Lessons from a minibinder for a GRAM domain-containing protein

The target is a GRAM domain-containing protein from Bacillota, and the sequence may cover just one of its domains.

Target sequence: MKSFVCSLCHNGILGGGLYLDSQSLTYKANKLTVDKKYRNLVLPMQEIKEISWKWVVFPIATVNMKNGELYKFVIFNKSRFAKWFQEYSR

Starting binder: NEEEFISEKELKEIKEKFQSFQNELADEIEEKGDLKKIKKILKKAKKEFKGNKIMRKFFKISLKLMANSLPPELSEIINMILEVYEEVQ

Predicted structure:
């Protein structure tokens, strides 16, 4: 399991951690005041369709799920994340 | 406030420097967590990015977001750097 410094882009920028293994990509919010759905967001690897990137002051990943849902994250270490995401998505 | 004039070439260089800084700092935090190296990276970046208004804004925003995502001991270091940086405004 690999961890990354991350924020979730949902009604603002919500600081947290991002955790990656072969089974899932999991976001955990730092604050308990975040809505329940987004406090512990588990995205199964097999349900992720693709990830796209845009740089606006910092790297923003858009995780596109097979069901059409979109989740946007600030991932400060884009290079390291992209490497391990590719490794675990095989 | 009037925006500083920045050429297309200068803007590209600024973006590359910020991407490099963000990667270098995040690598140290995520892989090693060496507080002395983290402080060194932050101090170097503070010097490098105080040159113009756009660089100062991007640096400040990047530090605020990163501090919001870190454990207290690391975010305290970043917040101390931000406090000094904001006094120069």
């Amino acid at each position: 399991m690999k961890s990354f410094v991350c924020s979730l882009c949902h009604n603002g920028i919500l600081g947290g951690g991002l955790y990656l293994d072969s089974q899932s990509l999991t976001y955990k919010a730092n604050k308990l005041t975040v809505d329940k759905k987004y406090r512990n967001l588990v995205l199964p690897m097999q349900e992720i369709k693709e990830i796209s990137w845009k740089w606006v002051v910092f790297p923003i990943a858009t995780v596109n799920m097979k069901n059409g849902e979109l989740y946007k994250f600030v991932i400060f270490n884009k290079s390291r994340f992209a490497k391990w995401f590719q490794e675990y998505s095989r | 406030n009037e925006e500083e004039f920045i050429s297309e070439k200068e803007l590209k260089e600024i973006k590359e420097k910020f991407q490099s800084f963000q990667n270098e700092l995040a690598d140290e935090i995520e892989e090693k967590g060496d507080l002395k190296k983290i402080k060194k990276i932050l101090k170097k970046a503070k010097k490098e990015f105080k040159g113009n208004k756009i660089m100062r804004k991007f640096f400040k925003i990047s530090l605020k977001l990163m501090a919001n995502s870190l454990p207290p001991e690391l975010s305290e270091i970043i917040n101390m750097i931000l406090e000094v940086y904001e006094e120069v405004q």

Nothing here has been measured in a laboratory: the structures and the effects on binding are all computed predictions.

1. Q: Ser62, on the binder's third helix, only grazes the target's Val57. What does the larger, nonpolar side chain of S62L do?

A: The change is predicted to be harmful, so the starting binder remains the working design. The mutant cannot be placed on the target with confidence, perhaps because leucine needs more room than this spot offers.

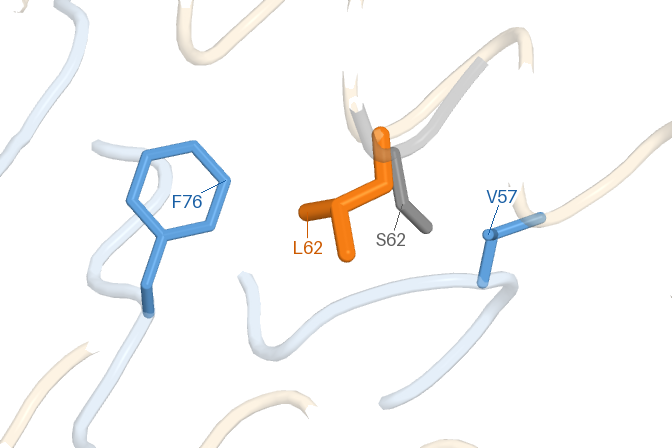
S62L is shown near target Val57 and Phe76, with the old side chain gray, the new one orange and the target's residues blue. Only one of the repeated predictions is pictured each time, with dashes for its possible hydrogen bonds; the description keeps to bonds found in a majority of the models.

2. Q: Further along that helix, binder Asn68 makes a backbone hydrogen bond to target Asn30. How does S62T+N68D fare, replacing both it and the lightly touching Ser62?

A: This pair is predicted to be helpful and joins the working design. Binder Thr62 and Gln22 now rest against target Phe76, while Asp68 keeps the backbone bond. Threonine's extra methyl group may fill a small gap, though neither change can be credited separately.

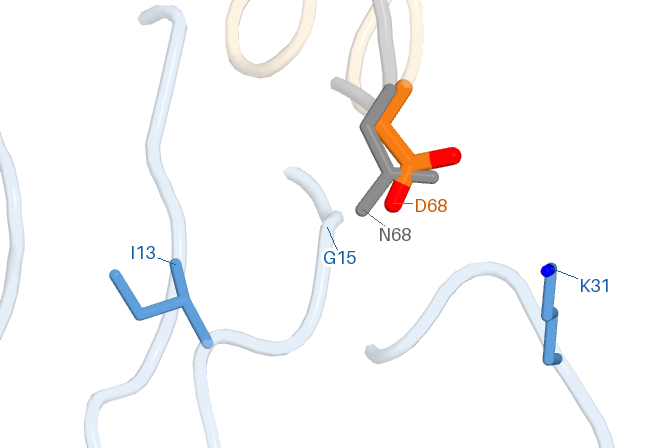
The binder's N68D change appears with target Ile13, Gly15 and Lys31.

3. Q: On the binder's first helix, Ile29 brushes target Val5. Binder Glu30 lies against target Phe4 and Val5, hydrogen-bonds to Asn77 and the Val5 backbone, and forms a salt bridge with Arg80. What follows from I29E+E30V?

A: The mutant is predicted to be very harmful and is dropped. No reliable bound arrangement emerges. Valine cannot reproduce glutamate's polar contacts, and a glutamate one position earlier probably points the wrong way to restore them, although losing Ile29 may also matter.

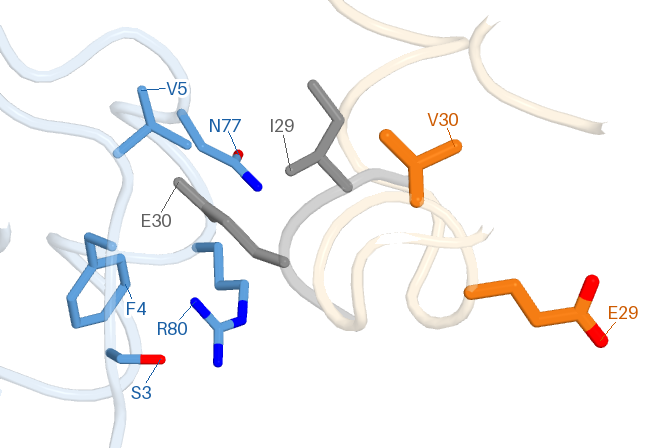
I29E+E30V is laid onto the earlier design's pose, beside target Ser3, Phe4, Val5, Asn77 and Arg80.

4. Q: Ala45, in the binder's second helix, has no lasting contact with the target. Does removing its methyl group with A45G matter?

A: It is predicted to be helpful, and Gly45 is carried forward. The glycine makes no lasting contact either, and binder Thr62 loses its packing against target Phe76. The contacts do not explain the gain.

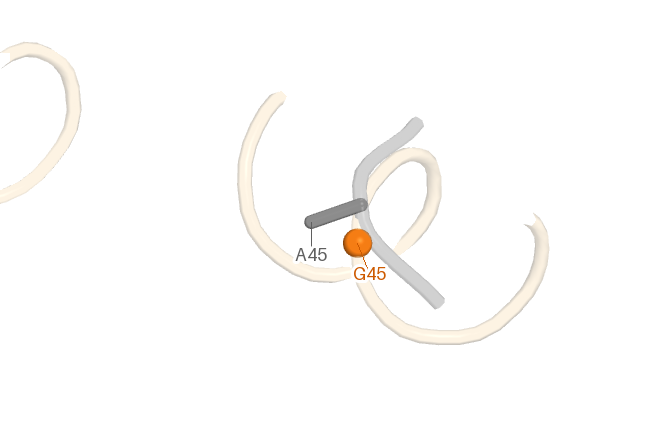
A45G is shown with no target residue near enough to draw.

5. Q: Ala26, on the binder's first helix, sits against target Phe76 and Asn77. What happens when A26R puts a long, positively charged side chain there?

A: Arginine is predicted to be very harmful, so alanine stays. The model finds no convincing way to dock the mutant. An alanine in direct contact suggests that the helix passes close to the target, with little space for arginine.

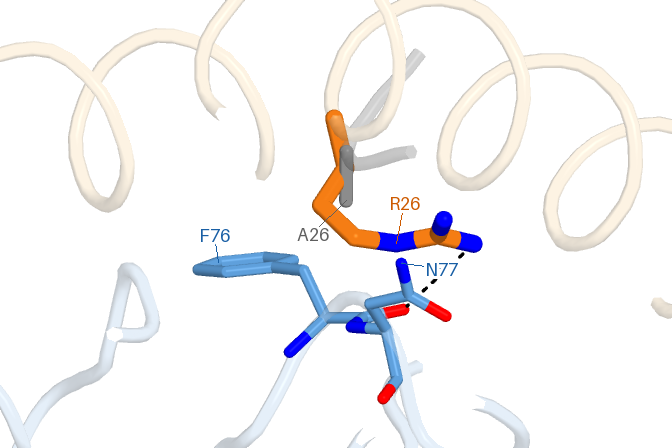
A26R is drawn alongside target Phe76 and Asn77.

6. Q: Methionine is flexible and uncharged. How does A26M do where the binder's alanine meets target Phe76 and Asn77?

A: This change is predicted to be harmful and is not kept. Met26 retains those partners and reaches target Val5, but packing is lost between binder Gln22 and target Phe76, binder Glu30 and target Val5, and binder Ile61 and target Phe58. The added bulk seems to win its own contact at the expense of others.

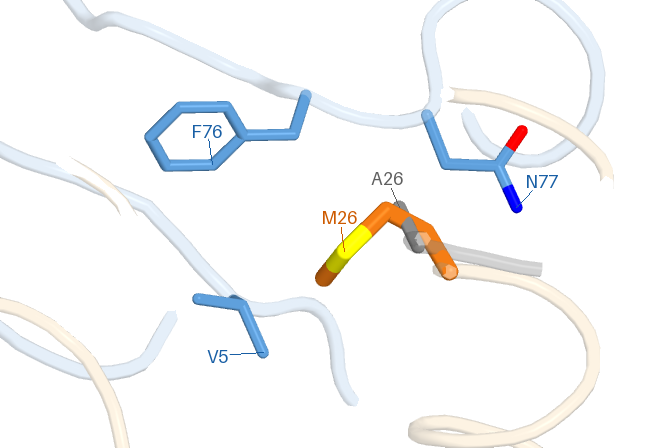
A26M appears among target Val5, Phe76 and Asn77.

7. Q: Lys9, early in the binder's first helix, makes no consistent contact with the target. What does reversing its charge with K9E do?

A: The reversal is predicted to be harmless but brings no gain, and the working design keeps lysine. Glu9 finds no regular partner either, so its charge is probably too remote to matter.

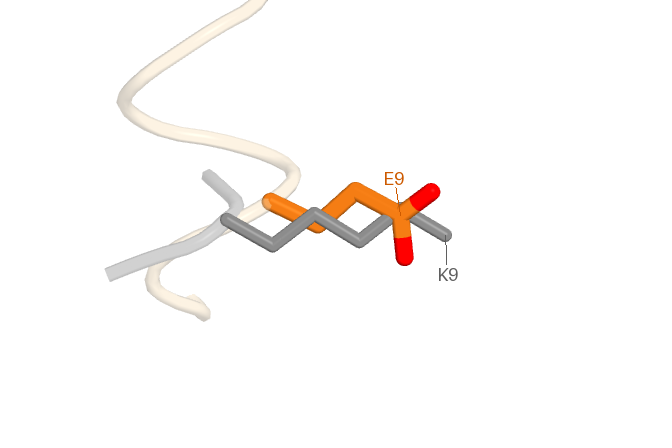
The view of K9E has no target residue within drawing range.

8. Q: The binder's own Phe58, on its third helix, leans on target Trp55 and Val57. What comes of trading its ring for a flexible chain in F58M?

A: With the mutant about level, the trade is predicted to be harmless, and it is not adopted. Met58 touches the same target residues, which suggests that nonpolar bulk serves here without an aromatic ring.

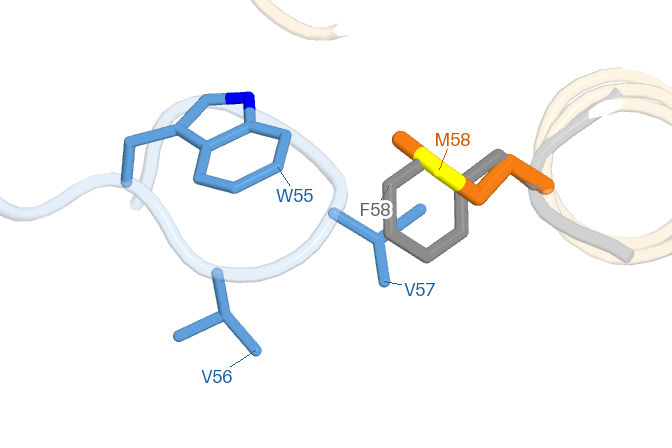
Binder F58M is shown with target Trp55, Val56 and Val57.

9. Q: On the first helix, binder Phe18 rests on target Trp55. Binder Gln22 hydrogen-bonds to that tryptophan and the target's Val57 backbone, and lies against target Phe58 and Phe76. What is the effect of F18M+Q22L?

A: Together they are predicted to be harmless, leaving the working design as it is. Met18 still meets target Trp55, while Leu22 keeps only Phe76. Binder Gln19 gains hydrogen bonds to target Trp55 and the Phe76 backbone, and binder Thr62 replaces Ile61 against target Phe58. The new Gln19 bonds may make up for those leucine cannot form.

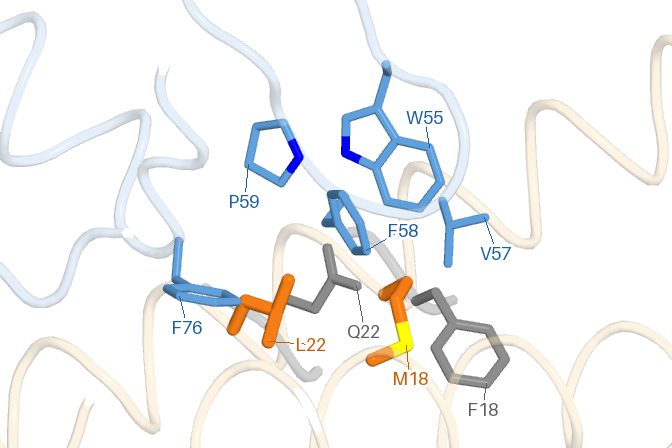
F18M+Q22L is drawn with target Trp55, Val57, Phe58, Pro59 and Phe76.

10. Q: Valine is compact but branches close to the backbone. How does A26V affect the spot where binder Ala26 touches target Phe76 and Asn77?

A: Even this modest enlargement is predicted to be harmful, and it is set aside. Val26 keeps the same partners, but binder Gln22 and Leu65 lose their packing on target Phe76. The branch may prop the surfaces apart.

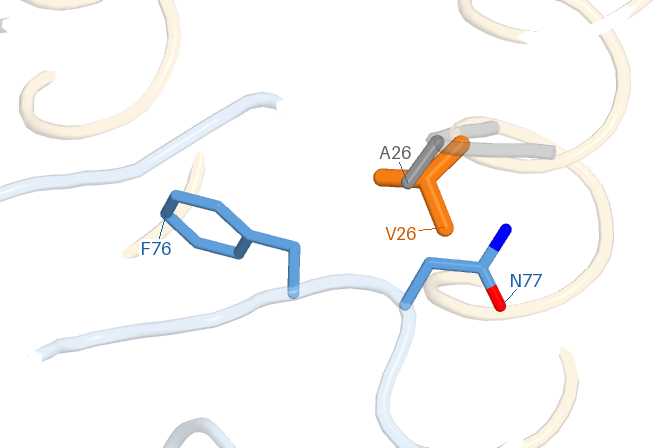
A26V sits next to target Phe76 and Asn77.

11. Q: Aromatic rings often pack well together. What does A26F do in place of the alanine beside target Phe76 and Asn77?

A: Phenylalanine is predicted to be harmful, and Ala26 stays. Like methionine, it adds target Val5 to its partners, while binder Gln22, Glu30 and Ile61 lose their packing on target Phe76, Val5 and Phe58, respectively. Size is the likeliest common cause, since charged, flexible, branched and aromatic replacements all fall behind alanine.

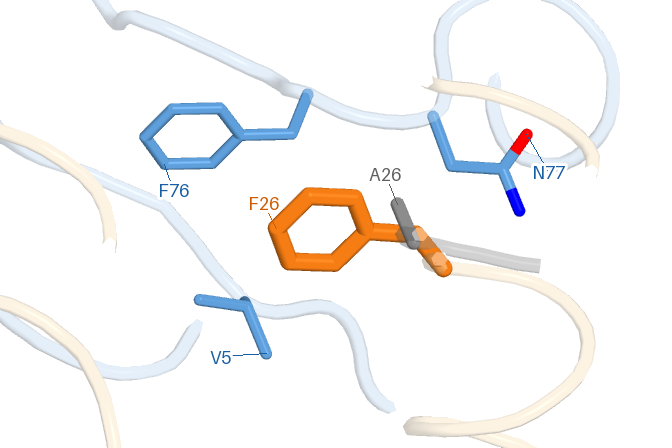
A26F is pictured with target Val5, Phe76 and Asn77.

12. Q: Binder Glu30 touches target Phe4, Val5 and Asn77, hydrogen-bonds to Asn77 and the Val5 backbone, and pairs with the charge of Arg80. What if E30I makes it nonpolar?

A: The change is predicted to be very harmful and is discarded. No dependable complex is found. Isoleucine offers neither a charge nor side-chain hydrogen bonds, so glutamate's polar network probably anchors the binder. Losing it could also account for mutant 3.

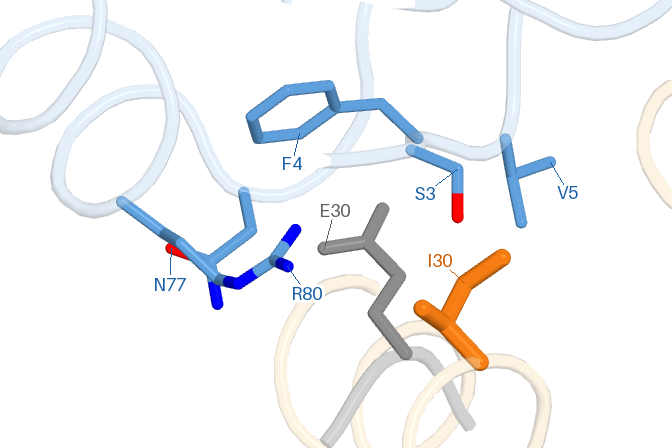
E30I is shown amid target Ser3, Phe4, Val5, Asn77 and Arg80.

13. Q: Leu65, on the binder's third helix, lies on a nonpolar patch of target Ile13, Phe58 and Phe76. How does shortening it with L65V turn out?

A: Valine is predicted to be helpful and enters the working design. It reaches the same patch, and binder Ser69 gains a hydrogen bond to the backbone of target Gly16. The shorter side chain may let this end of the helix settle closer.

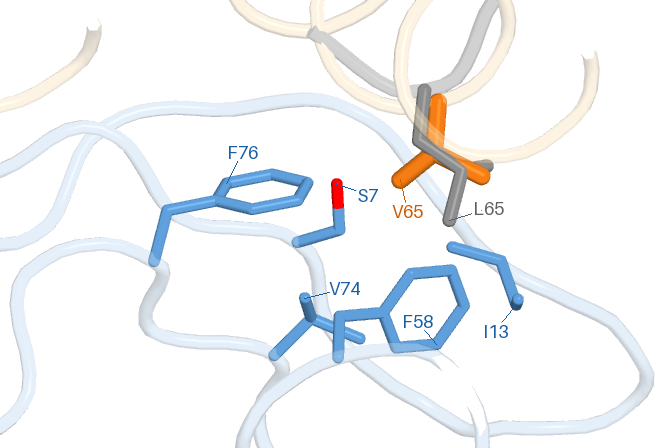
L65V appears with target Ser7, Ile13, Phe58, Val74 and Phe76.

14. Q: Binder Gln22 hydrogen-bonds to target Trp55 and the Val57 backbone and touches target Phe58 and Phe76, whereas Glu87, on the binder's fourth helix, has no regular target partner. What does Q22L+E87A do?

A: The combination is predicted to be very harmful, and neither change is kept. Leu22 only skims target Phe58, Pro59 and Phe76, and Ala87 remains unengaged. Binder Thr62 gains packing on target Phe58 and Phe76, while binder Ala26 loses Phe76. The missing hydrogen bonds are a plausible cause, though this mutant cannot separate the two changes.

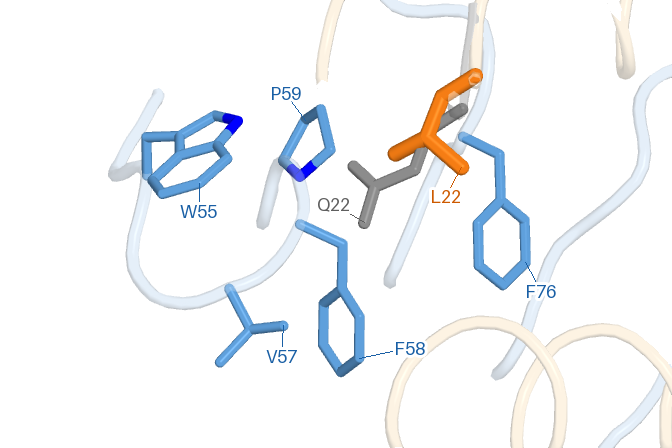
The Q22L change of this mutant is drawn with target Trp55, Val57, Phe58, Pro59 and Phe76.

15. Q: What about Q22L alone, replacing the glutamine that contacts target Trp55, Val57, Phe58 and Phe76?

A: It too is predicted to be very harmful, so E87A is not needed for the damage, and Gln22 stays. The contacts shift much as in mutant 14, and binder Asn23 loses a hydrogen bond to target Ser79. Leucine is tolerated in mutant 9, but that binder has Met18 and Leu65, and its Gln19 forms new hydrogen bonds. Glutamine's bonds therefore seem to matter unless others take their place.

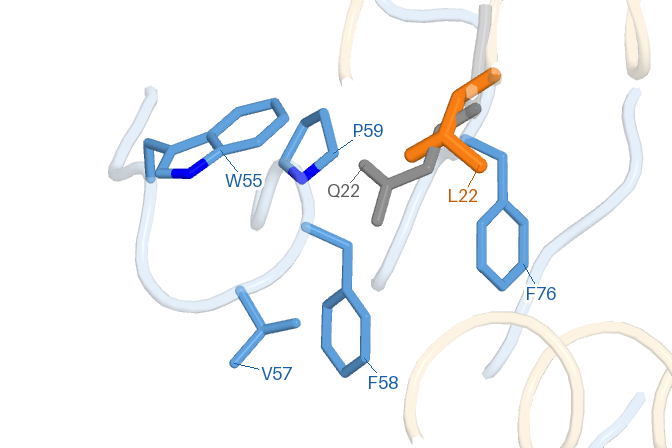
Q22L is shown beside target Trp55, Val57, Phe58, Pro59 and Phe76.

16. Q: On the third helix, binder Thr62 now just brushes target Val57 and Phe76, and binder Met66 rests against Phe76. How does T62D+M66L fare?

A: This pair is predicted to be harmful and is left behind. Both new side chains meet target Phe76, and binder Ile29 gains packing on target Val5. Aspartate may pay a price for shedding water beside a nonpolar ring, though its effect is not isolated here.

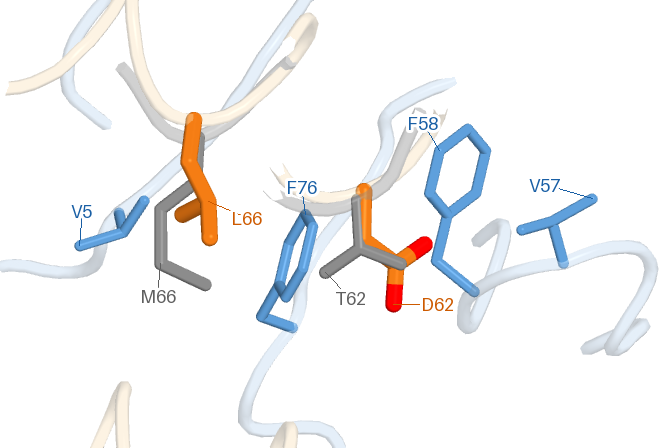
T62D+M66L appears with target Val5, Val57, Phe58 and Phe76.

17. Q: Binder Phe18 touches target Trp55, binder Met66 touches target Phe76, and Ile78, on the binder's fourth helix, has no stable target contact. What results from F18M+M66L+I78V?

A: The set is predicted to be helpful, and all three changes join the working design. Met18 and Leu66 keep their predecessors' partners, Val78 gains none, and binder Ser69 loses its bond to target Gly16. These contacts leave the improvement unexplained, and no single change can claim it. Still, Leu66 being acceptable here makes Asp62 the likelier culprit in mutant 16.

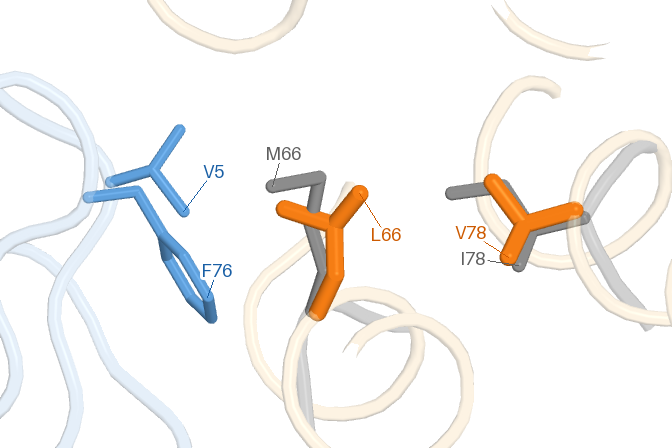
M66L and I78V are drawn with target Val5 and Phe76.

18. Q: Binder Phe58 still lies against target Trp55 and Val57. What does F58M do now that the working design carries Met18?

A: Once again it is predicted to be harmless, with no advantage, so phenylalanine stays. Met58 keeps target Val57 but lets go of Trp55. That contact may be dispensable because the binder's first helix also covers the tryptophan.

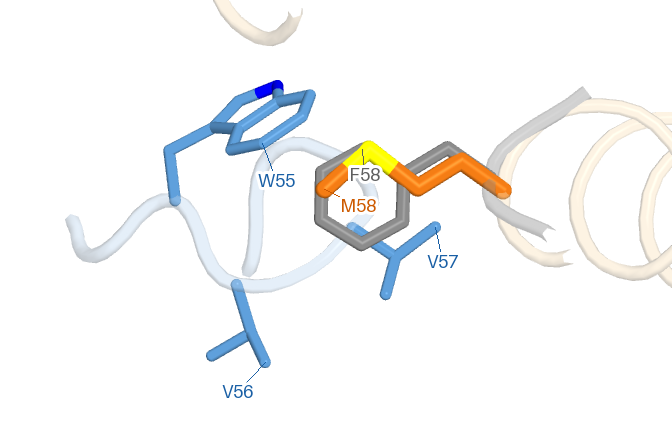
The binder's F58M change is pictured near target Trp55, Val56 and Val57.

The best design overall carries F18M+A45G+S62T+L65V+M66L+N68D+I78V. It is predicted to be a large improvement on the starting binder, and its interface is modelled with confidence.

Final binder: NEEEFISEKELKEIKEKMQSFQNELADEIEEKGDLKKIKKILKKGKKEFKGNKIMRKFFKITLKVLADSLPPELSEIVNMILEVYEEVQ

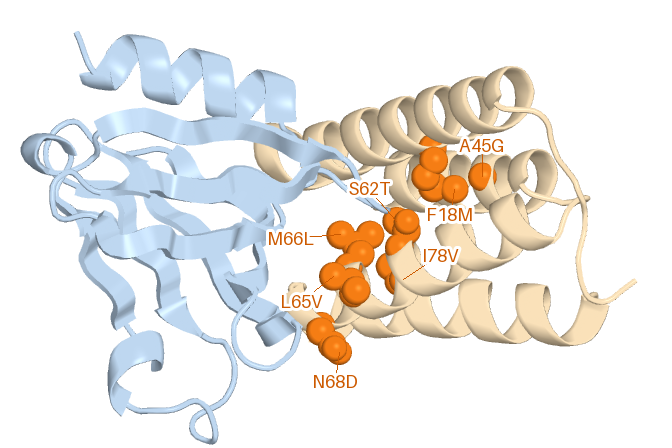
The whole final complex shows the target in pale blue, the binder in pale orange and the side chains that differ from the start as orange spheres.

The predictions favor a binder whose first and third helices cover the target's nonpolar Trp55, Val57, Phe58 and Phe76, with polar contacts alongside. On the first helix they favor glutamate at 30, which engages the target's Val5 backbone, Asn77 and Arg80, accompanied by binder Asp27 at Asn77 and binder Glu31 at Arg80. Position 26 does best as a small alanine. Position 22 favors glutamine, bonded to target Trp55 and the Val57 backbone.

Around target Trp55 and Val57, binder positions 18 and 58 accept either phenylalanine or methionine. On the third helix, the predictions prefer valine to leucine at 65, accept methionine or leucine at 66, and lean toward a small, uncharged residue such as threonine at 62. At the end of that helix, binder Asp68 and Ser69 supply hydrogen bonds to target Asn30, Cys6 and Ser7.

The predictions argue against enlarging binder position 26, making 30 nonpolar, placing leucine or probably aspartate at 62, and removing the hydrogen bonds of Gln22 with nothing to replace them. On this surface, they favor side chains that fit without disturbing their neighbors' contacts.